Mutations in a minibinder against an Imm70 family immunity protein

Target, an Imm70 family immunity protein from Galliscardovia ingluviei: MTIALEYWYNHVVLGTEGLLNSFFATVCMRLEDGVWGSRFPVVMRQLYWGHVEVASLQDGIAELEVIKREFLERSVSDALWVTGDENTHVEPSYLVTRGEYAHNLFEYFTTIDEASLLDRLIRVFTKAKNLKGGQIVKITGSFVLA

Starting binder, 73 residues: NIEEALEALMEEFEALLANLMDDFEEFMEPFEEGIRRGGPHAEEVLEIIMQQFFDNLERILEHFFEQLEEILA

This is the structural model for those sequences.
């Protein structure tokens, strides 16, 4: 299942549900000490649940910039892929290959069209904040189950 | 008034298209670098980028014609 961001009638591809789950799990366990949304409430409580309010976009950008800076300092081995039950997601082959060459978590987390996941998130939040008085950012696809 | 509504719709449409082109140019930049490096998935990446572009263009056009129909109704 391919997941995308939606803002103002545009869909911007990200990757698989597994990529996104790995990203959020890694943020929680490595940057938030296992306490979901304690440092990054916009990313972890709004974006994760499928939408980011216009009023929160600036804070979300600031959160993503902190995540980016901290991921730049962390080994690829810190990436989490949950196994064993209904939350199990198989690491896609392009990320396995990326993990052989990436110097850190920022370089590791990439979209299916081979762009930086974090830079894409920051770019979309920035564009959404600045377009026509602000636009809601949504996740499209089945990332957040109905 | 119809004239003001049409003008606002055209302004929005132009902004949507400009934003779409901005996104397309941004996405094509890393793809072009990947071609130079000879990556084995360049055609798949281009297909994703192009499909996304045309799908988004379709969404923008559907919105434009829906709004136009409402103004002229």
């Amino acid at each position: 299942m391919t997941i995308a961001l939606e803002y103002w009638y545009n869909h911007v591809v990200l990757g698989t549900e597994g990529l996104l789950n790995s990203f959020f799990a890694t943020v929680c366990m490595r940057l938030e000490d296992g306490v979901w949304g304690s440092r990054f409430p916009v990313v972890m409580r709004q974006l994760y649940w499928g939408h980011v309010e216009v009023a929160s976009l600036q804070d979300g950008i600031a959160e993503l910039e902190v995540i980016k800076r901290e991921f730049l300092e962390r080994s690829v081995s810190d990436a989490l892929w949950v196994t064993g039950d209904e939350n199990t997601h198989v690491e896609p082959s392009y990320l396995v290959t990326r993990g052989e060459y990436a110097h850190n978590l920022f370089e590791y987390f990439t979209t299916i069209d081979e762009a930086s996941l974090l830079d894409r998130l920051i770019r979309v939040f920035t564009k959404a904040k600045n377009l026509k008085g602000g636009q809601i950012v949504k996740i499209t696809g089945s990332f957040v189950l109905a | 008034n119809i004239e003001e509504a049409l003008e606002a719709l055209m302004e929005e449409f132009e902004a949507l298209l400009a934003n779409l082109m901005d996104d397309f140019e941004e996405f094509m930049e890393p793809f072009e670098e990947g071609i130079r490096r000879g990556g084995p998935h360049a055609e798949e990446v281009l297909e994703i980028i192009m499909q996304q572009f045309f799908d988004n263009l379709e969404r923008i056009l559907e919105h434009f014609f829906e709004q136009l129909e409402e103004i002229l109704a």

The target site comprised strand residues Y7 and N10 to V13, the turn at W8 and Y9, a loop from I112 to A115, and a basic helical face bearing R120, R123 and K127. Binder helix 1 ran from the turn along the basic face, while helix 2 followed the strand and reached the loop. All structures and binding outcomes here were computed with a model, and none was measured experimentally.

Each trial was built on, and compared with, the best design so far. All mutations were in the binder.

Trial 1. L16A+D23N+F27M lowered predicted affinity. On helix 1, A16 kept target W8 but lost Y9, and M27 kept target R120 but lost V12. N23 replaced salt bridges to target R123 and K127 with a hydrogen bond to K127, retaining the bond to Y7. Binder D22 also lost its salt bridge to K127, although E26 gained one. Reduced nonpolar contact may have contributed to the decline.

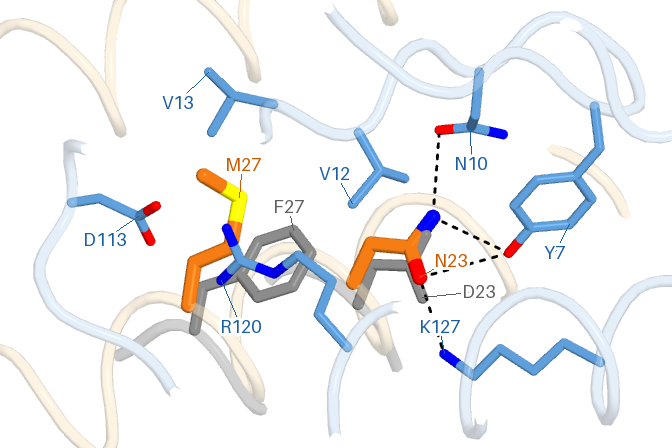
D23N and F27M near target Y7, V12, R120 and K127, with old side chains gray, new ones orange and target residues blue. Each close-up shows one of several predicted models, with close polar atoms joined by dashes; the text counts only contacts that most of the models share.

Trial 2. With D23N+P30I+Q51R, computed binding went up. N23 gave up the aspartate's salt bridges but hydrogen-bonded to target Y7 and R123. Further along helix 1, I30 rested against target A115, where proline had made no lasting contact; removing proline may also have steadied the helix. Position 51 on helix 2 had no persistent partner before or after. All three mutations were carried forward, their separate contributions unknown.

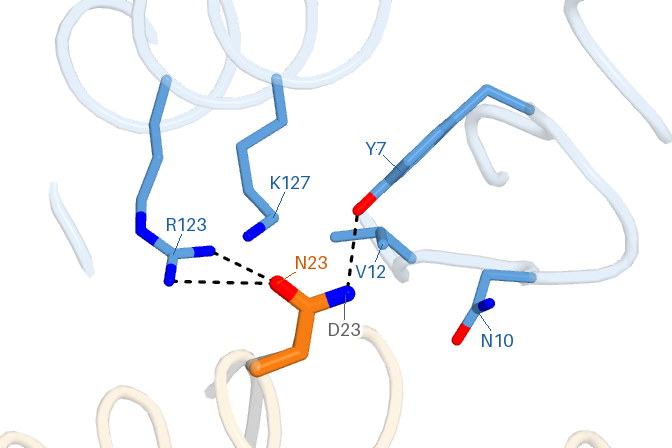
D23N with target Y7, N10, V12, R123 and K127.

Trial 3. Predicted affinity was lower for N23L+F27L. L23 touched target V12 but could not hydrogen-bond to Y7 or R123, and binder N19 lost its hold on Y7 as well. L27 only grazed target D113 and R120, whereas phenylalanine had lain against V12 and R120. Loss of the polar network around Y7 was a plausible cause.

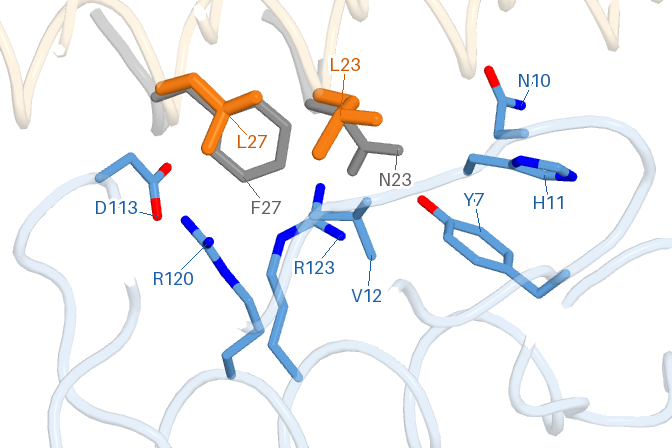
N23L and F27L near target Y7, V12, D113, R120 and R123.

Trial 4. A15G+I48R+N56D sent computed binding sharply down. No reliable complex was predicted, so only the former contacts could be examined. A15 had touched target W8, and on helix 2, I48 had met target I112 while N56 hydrogen-bonded to the H11 backbone. Glycine tends to loosen helices, arginine put charge at a nonpolar contact, and aspartate lacks asparagine's hydrogen-bond donor. Any of these could have mattered.

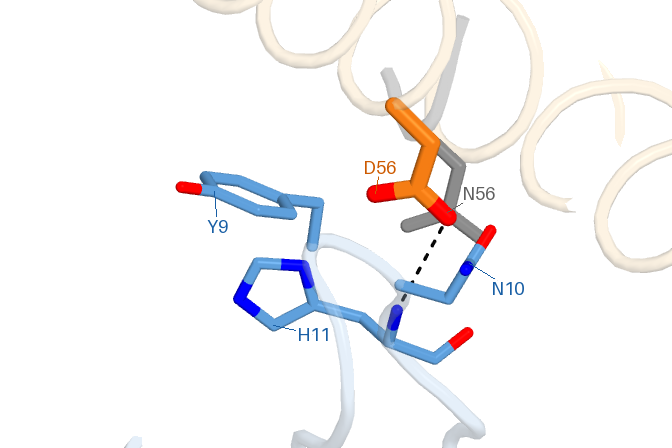
N56D beside target Y9, N10 and H11.

Trial 5. L16Y+D22Y+E26D gave much lower predicted affinity, and the model could not place the binder with confidence. L16 had sat against target W8 and Y9, D22 had formed salt bridges to R123 and K127, and E26 had paired with R123. The tyrosines may have crowded the turn and weakened attraction to the basic face, while D26 kept its charge with a shorter reach.

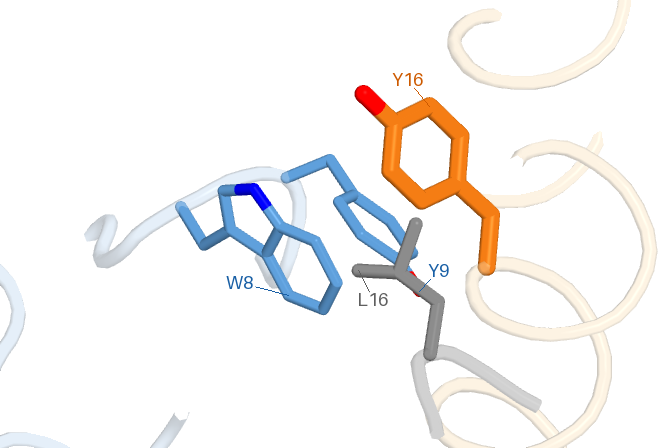
L16Y beside target W8 and Y9.

Trial 6. Computed binding went down with N19L+I30S+Q52K. L19 traded hydrogen bonds to target Y7 and K127 for wider contact with Y7, W8, N10 and L131. S30 still touched target A115 and added D113. K52 merely brushed target H11, whereas glutamine had lain along H11 to V13 and bonded to the V13 backbone. The added contacts apparently did not make up for the lost hydrogen bonds.

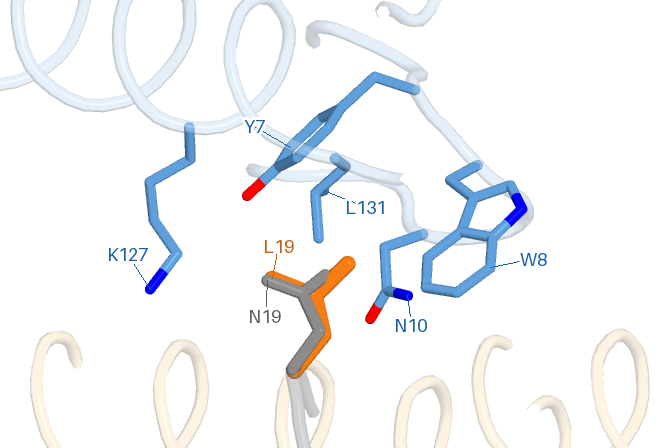
N19L among target Y7, W8, N10, K127 and L131.

Trial 7. For E11G+E12F+L20F, predicted affinity was far lower, with no dependable binding position. These helix 1 residues had only skimmed target K132, W8 and N10, respectively, so their contacts did not explain the result. The binder's own fold may have been disturbed.

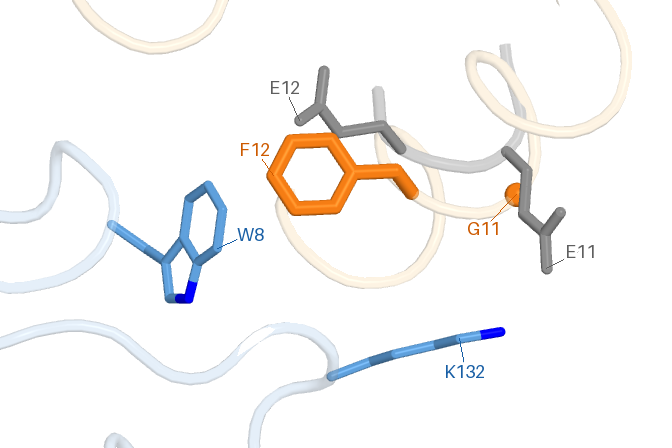
E12F and E11G near target W8 and K132.

Trial 8. E12A+A15Q brought computed binding down. Position 12 remained at the fringe of target W8, and Q15 lay against that ring as alanine had. The contacts offered no clear explanation.

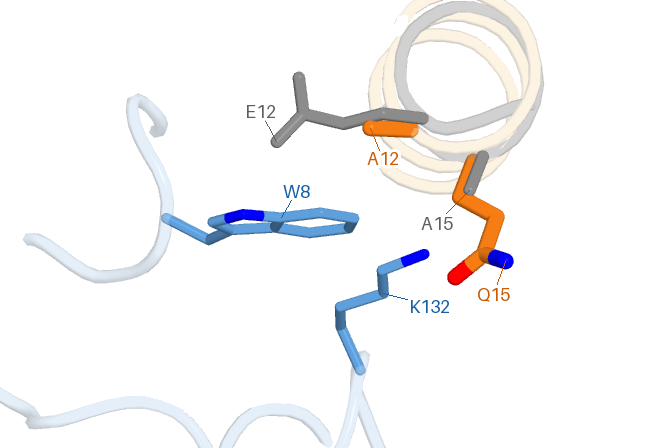
A15Q and E12A near target W8 and K132.

Trial 9. L16K+D22R lowered predicted affinity greatly and left the complex unresolved. Lysine put charge where leucine had met target W8 and Y9. Arginine replaced the acidic partner of target R123 and K127, probably turning attraction into repulsion.

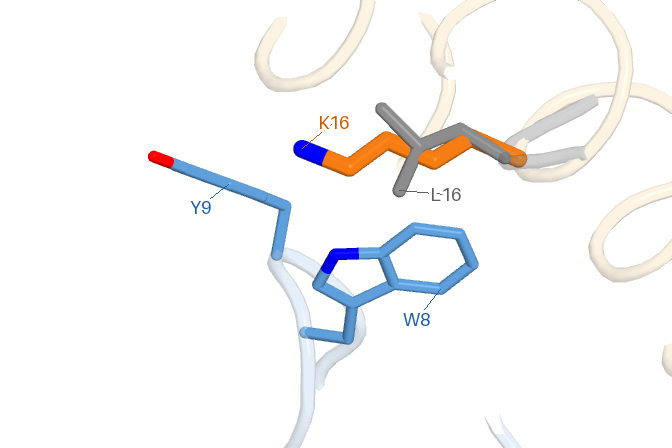
L16K beside target W8 and Y9, with the variant laid onto the earlier design's pose.

Trial 10. Computed binding fell steeply with L20K+I49F, and no trustworthy arrangement emerged. L20 on helix 1 and I49 on helix 2 had made only glancing contact with target N10 and D113, respectively. Such slight contacts could not account for the fall; these nonpolar residues may instead have supported packing between the binder's helices.

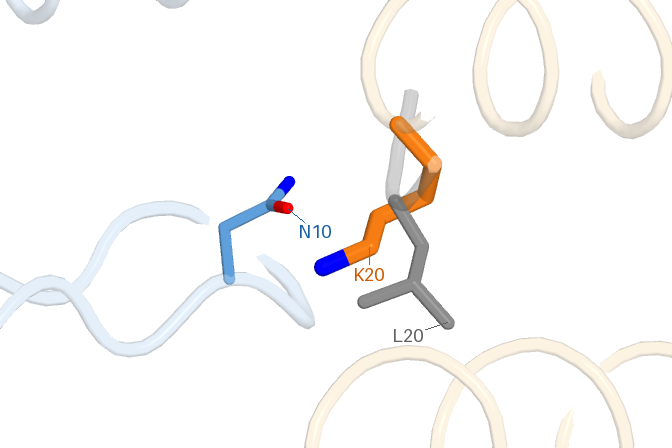
L20K near target N10.

Trial 11. L20V+F27V+H63F also gave far lower predicted affinity, without a credible docked structure. Both valines shortened nonpolar side chains, including the one that had reached target V12 and R120 from position 27. On helix 2, phenylalanine kept a ring at position 63 but could not reproduce histidine's hydrogen bond to target Y9.

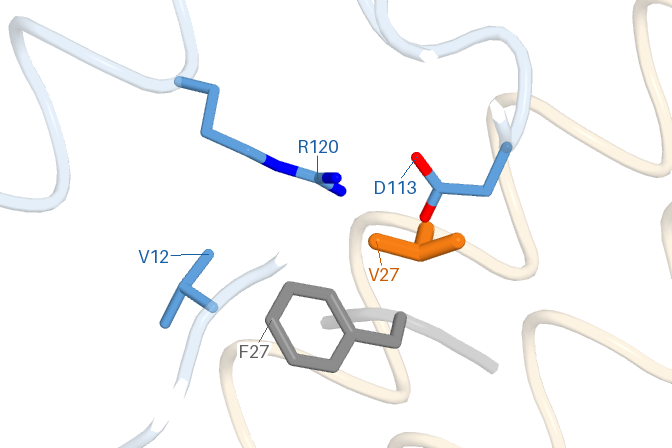
F27V near target V12, D113 and R120.

Trial 12. With D22S+H41E, computed binding went down. S22 hydrogen-bonded to target R123 and K127 in place of the salt bridges, and binder N23 gained a bond to K127. Position 41 on helix 2 stayed marginally in touch with target E114, now with a like charge. Both mutations plausibly worsened the charge match.

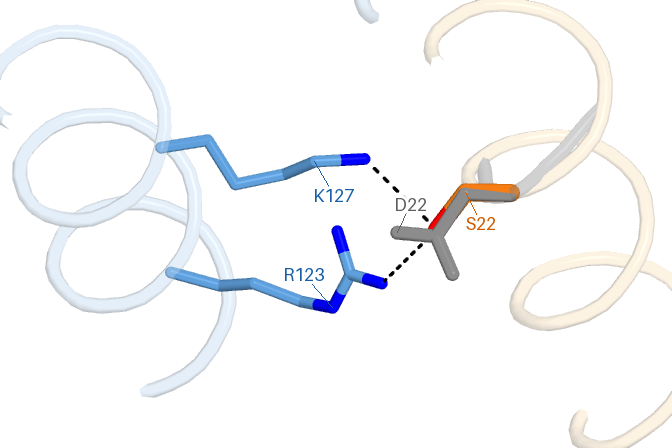
D22S with target R123 and K127.

Trial 13. Predicted affinity was higher for E26N+G34R. N26 stayed against target R123, exchanging a salt bridge for a hydrogen bond. Glycine 34 had made no stable contact, but R34 reached from late in helix 1 to lie against target E114 and hydrogen-bond to its backbone. This new attachment may have outweighed the nearby positive charge of target R98, though neither mutation was tested alone. Both were carried forward.

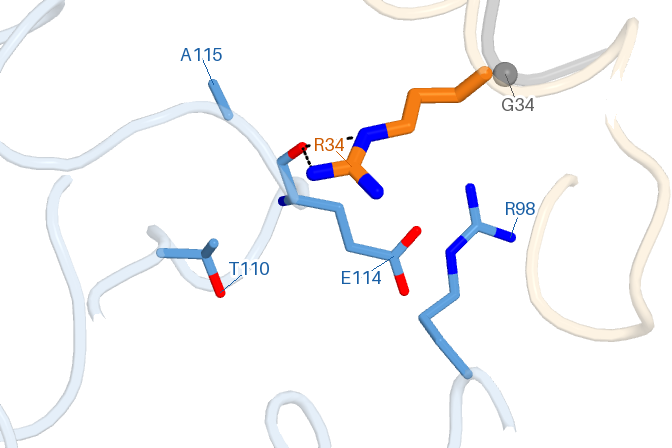
G34R with target R98, T110, E114 and A115.

Trial 14. N19D+N56W+H63F drove computed binding far down, leaving the binder's placement uncertain. All three original residues had made hydrogen bonds: N19 to target Y7 and K127, N56 to the H11 backbone, and H63 to Y9. Altering these groups together, with a bulky tryptophan against the strand, probably spoiled the fit.

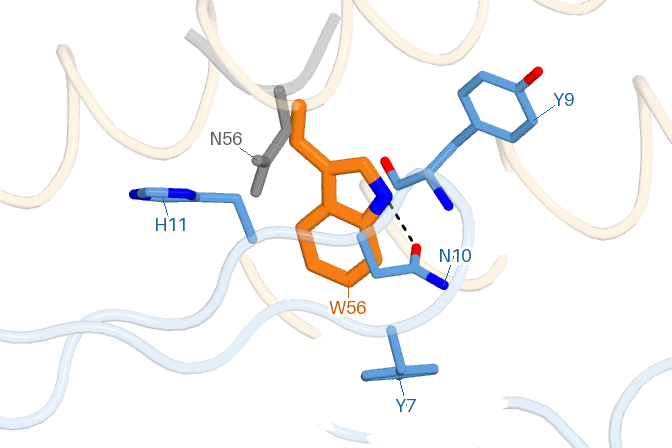
N56W near target Y7, Y9, N10 and H11.

Trial 15. F27P+R37T+R51M left predicted affinity about the same. P27 lost target V12 and came only lightly against D113 and R120, while T37 and M51 had no regular partners. Elsewhere, binder N19 gained contact with target W8, N23 bonded to N10, and Q52 bonded to the H11 backbone, perhaps compensating. The mutations were not kept, but they suggested that the ring at position 27 was dispensable in this setting.

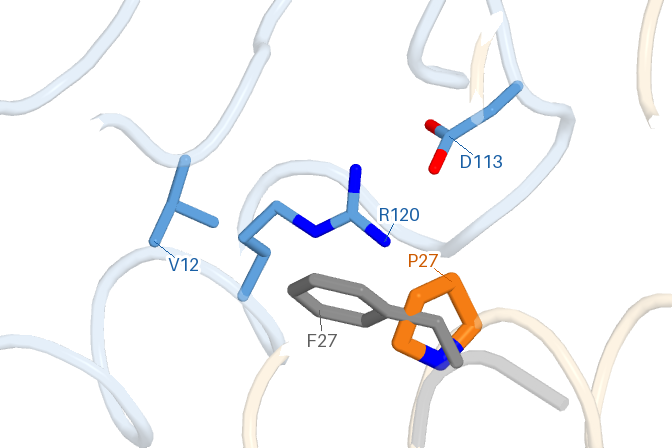
F27P near target V12, D113 and R120.

Trial 16. Predicted affinity was much lower with R34Y+V45T+N56V, and no convincing complex was obtained. Tyrosine replaced the arginine bonded to the target E114 backbone. Threonine added polarity where V45 on helix 2 had touched target D113 and E114. Valine removed the amide that had bonded to the target H11 backbone, making this another steep decline that involved position 56.

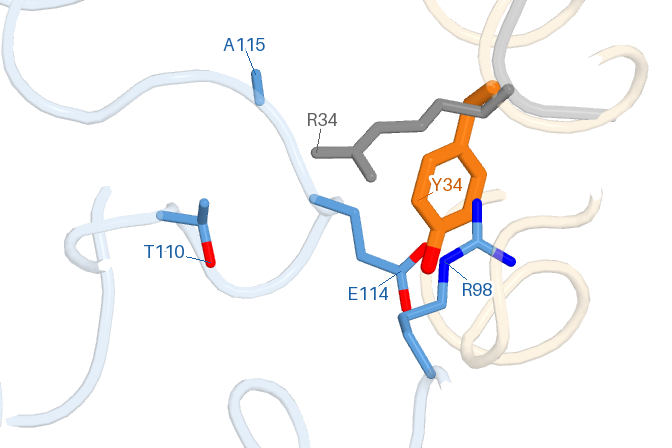
R34Y near target R98, T110, E114 and A115, with the variant laid onto the earlier design's pose.

The best design overall came from trial 13 and carried D23N+E26N+P30I+G34R+Q51R. Its predicted affinity was higher than that of the starting binder, and its interface was modelled with confidence.

Final binder: NIEEALEALMEEFEALLANLMDNFENFMEIFEERIRRGGPHAEEVLEIIMRQFFDNLERILEHFFEQLEEILA

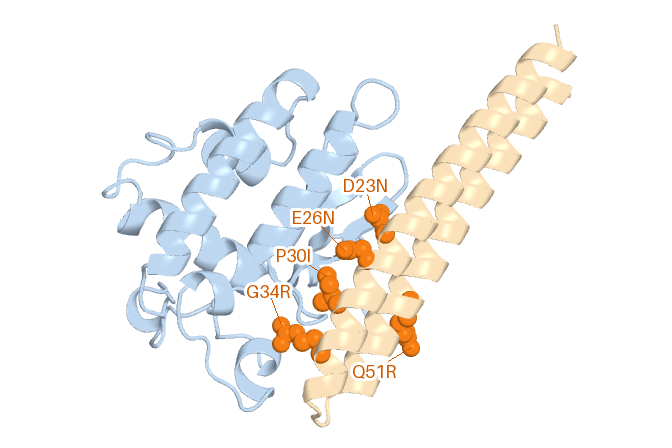
The final complex, with the target pale blue, the binder pale orange and side chains that differ from the start as orange spheres.

Because mutations always came in groups, the preferences at individual positions remained inferences. Along the target strand and turn, the predictions favored hydrogen-bonding side chains: binder N19 and N23 at Y7, Q52 and N56 at the V13 and H11 backbone, R59 at H11, and H63 at Y9. Small A15 and nonpolar L16 suited the target's W8 and Y9 turn.

At the basic face, the predictions favored an acid at binder position 22, facing target R123 and K127, while neutral amides served at 23 and 26. The target loop was engaged by nonpolar I30, V45 and I48 and by the long side chain of R34. Binder F27 covered target V12 and R120, but the evidence that it was needed was mixed.

The predictions argued against replacing binder L16, L20 or N56, removing or reversing the charge at position 22, and exchanging the hydrogen-bonding residues at 19, 23 and 63 for nonpolar ones.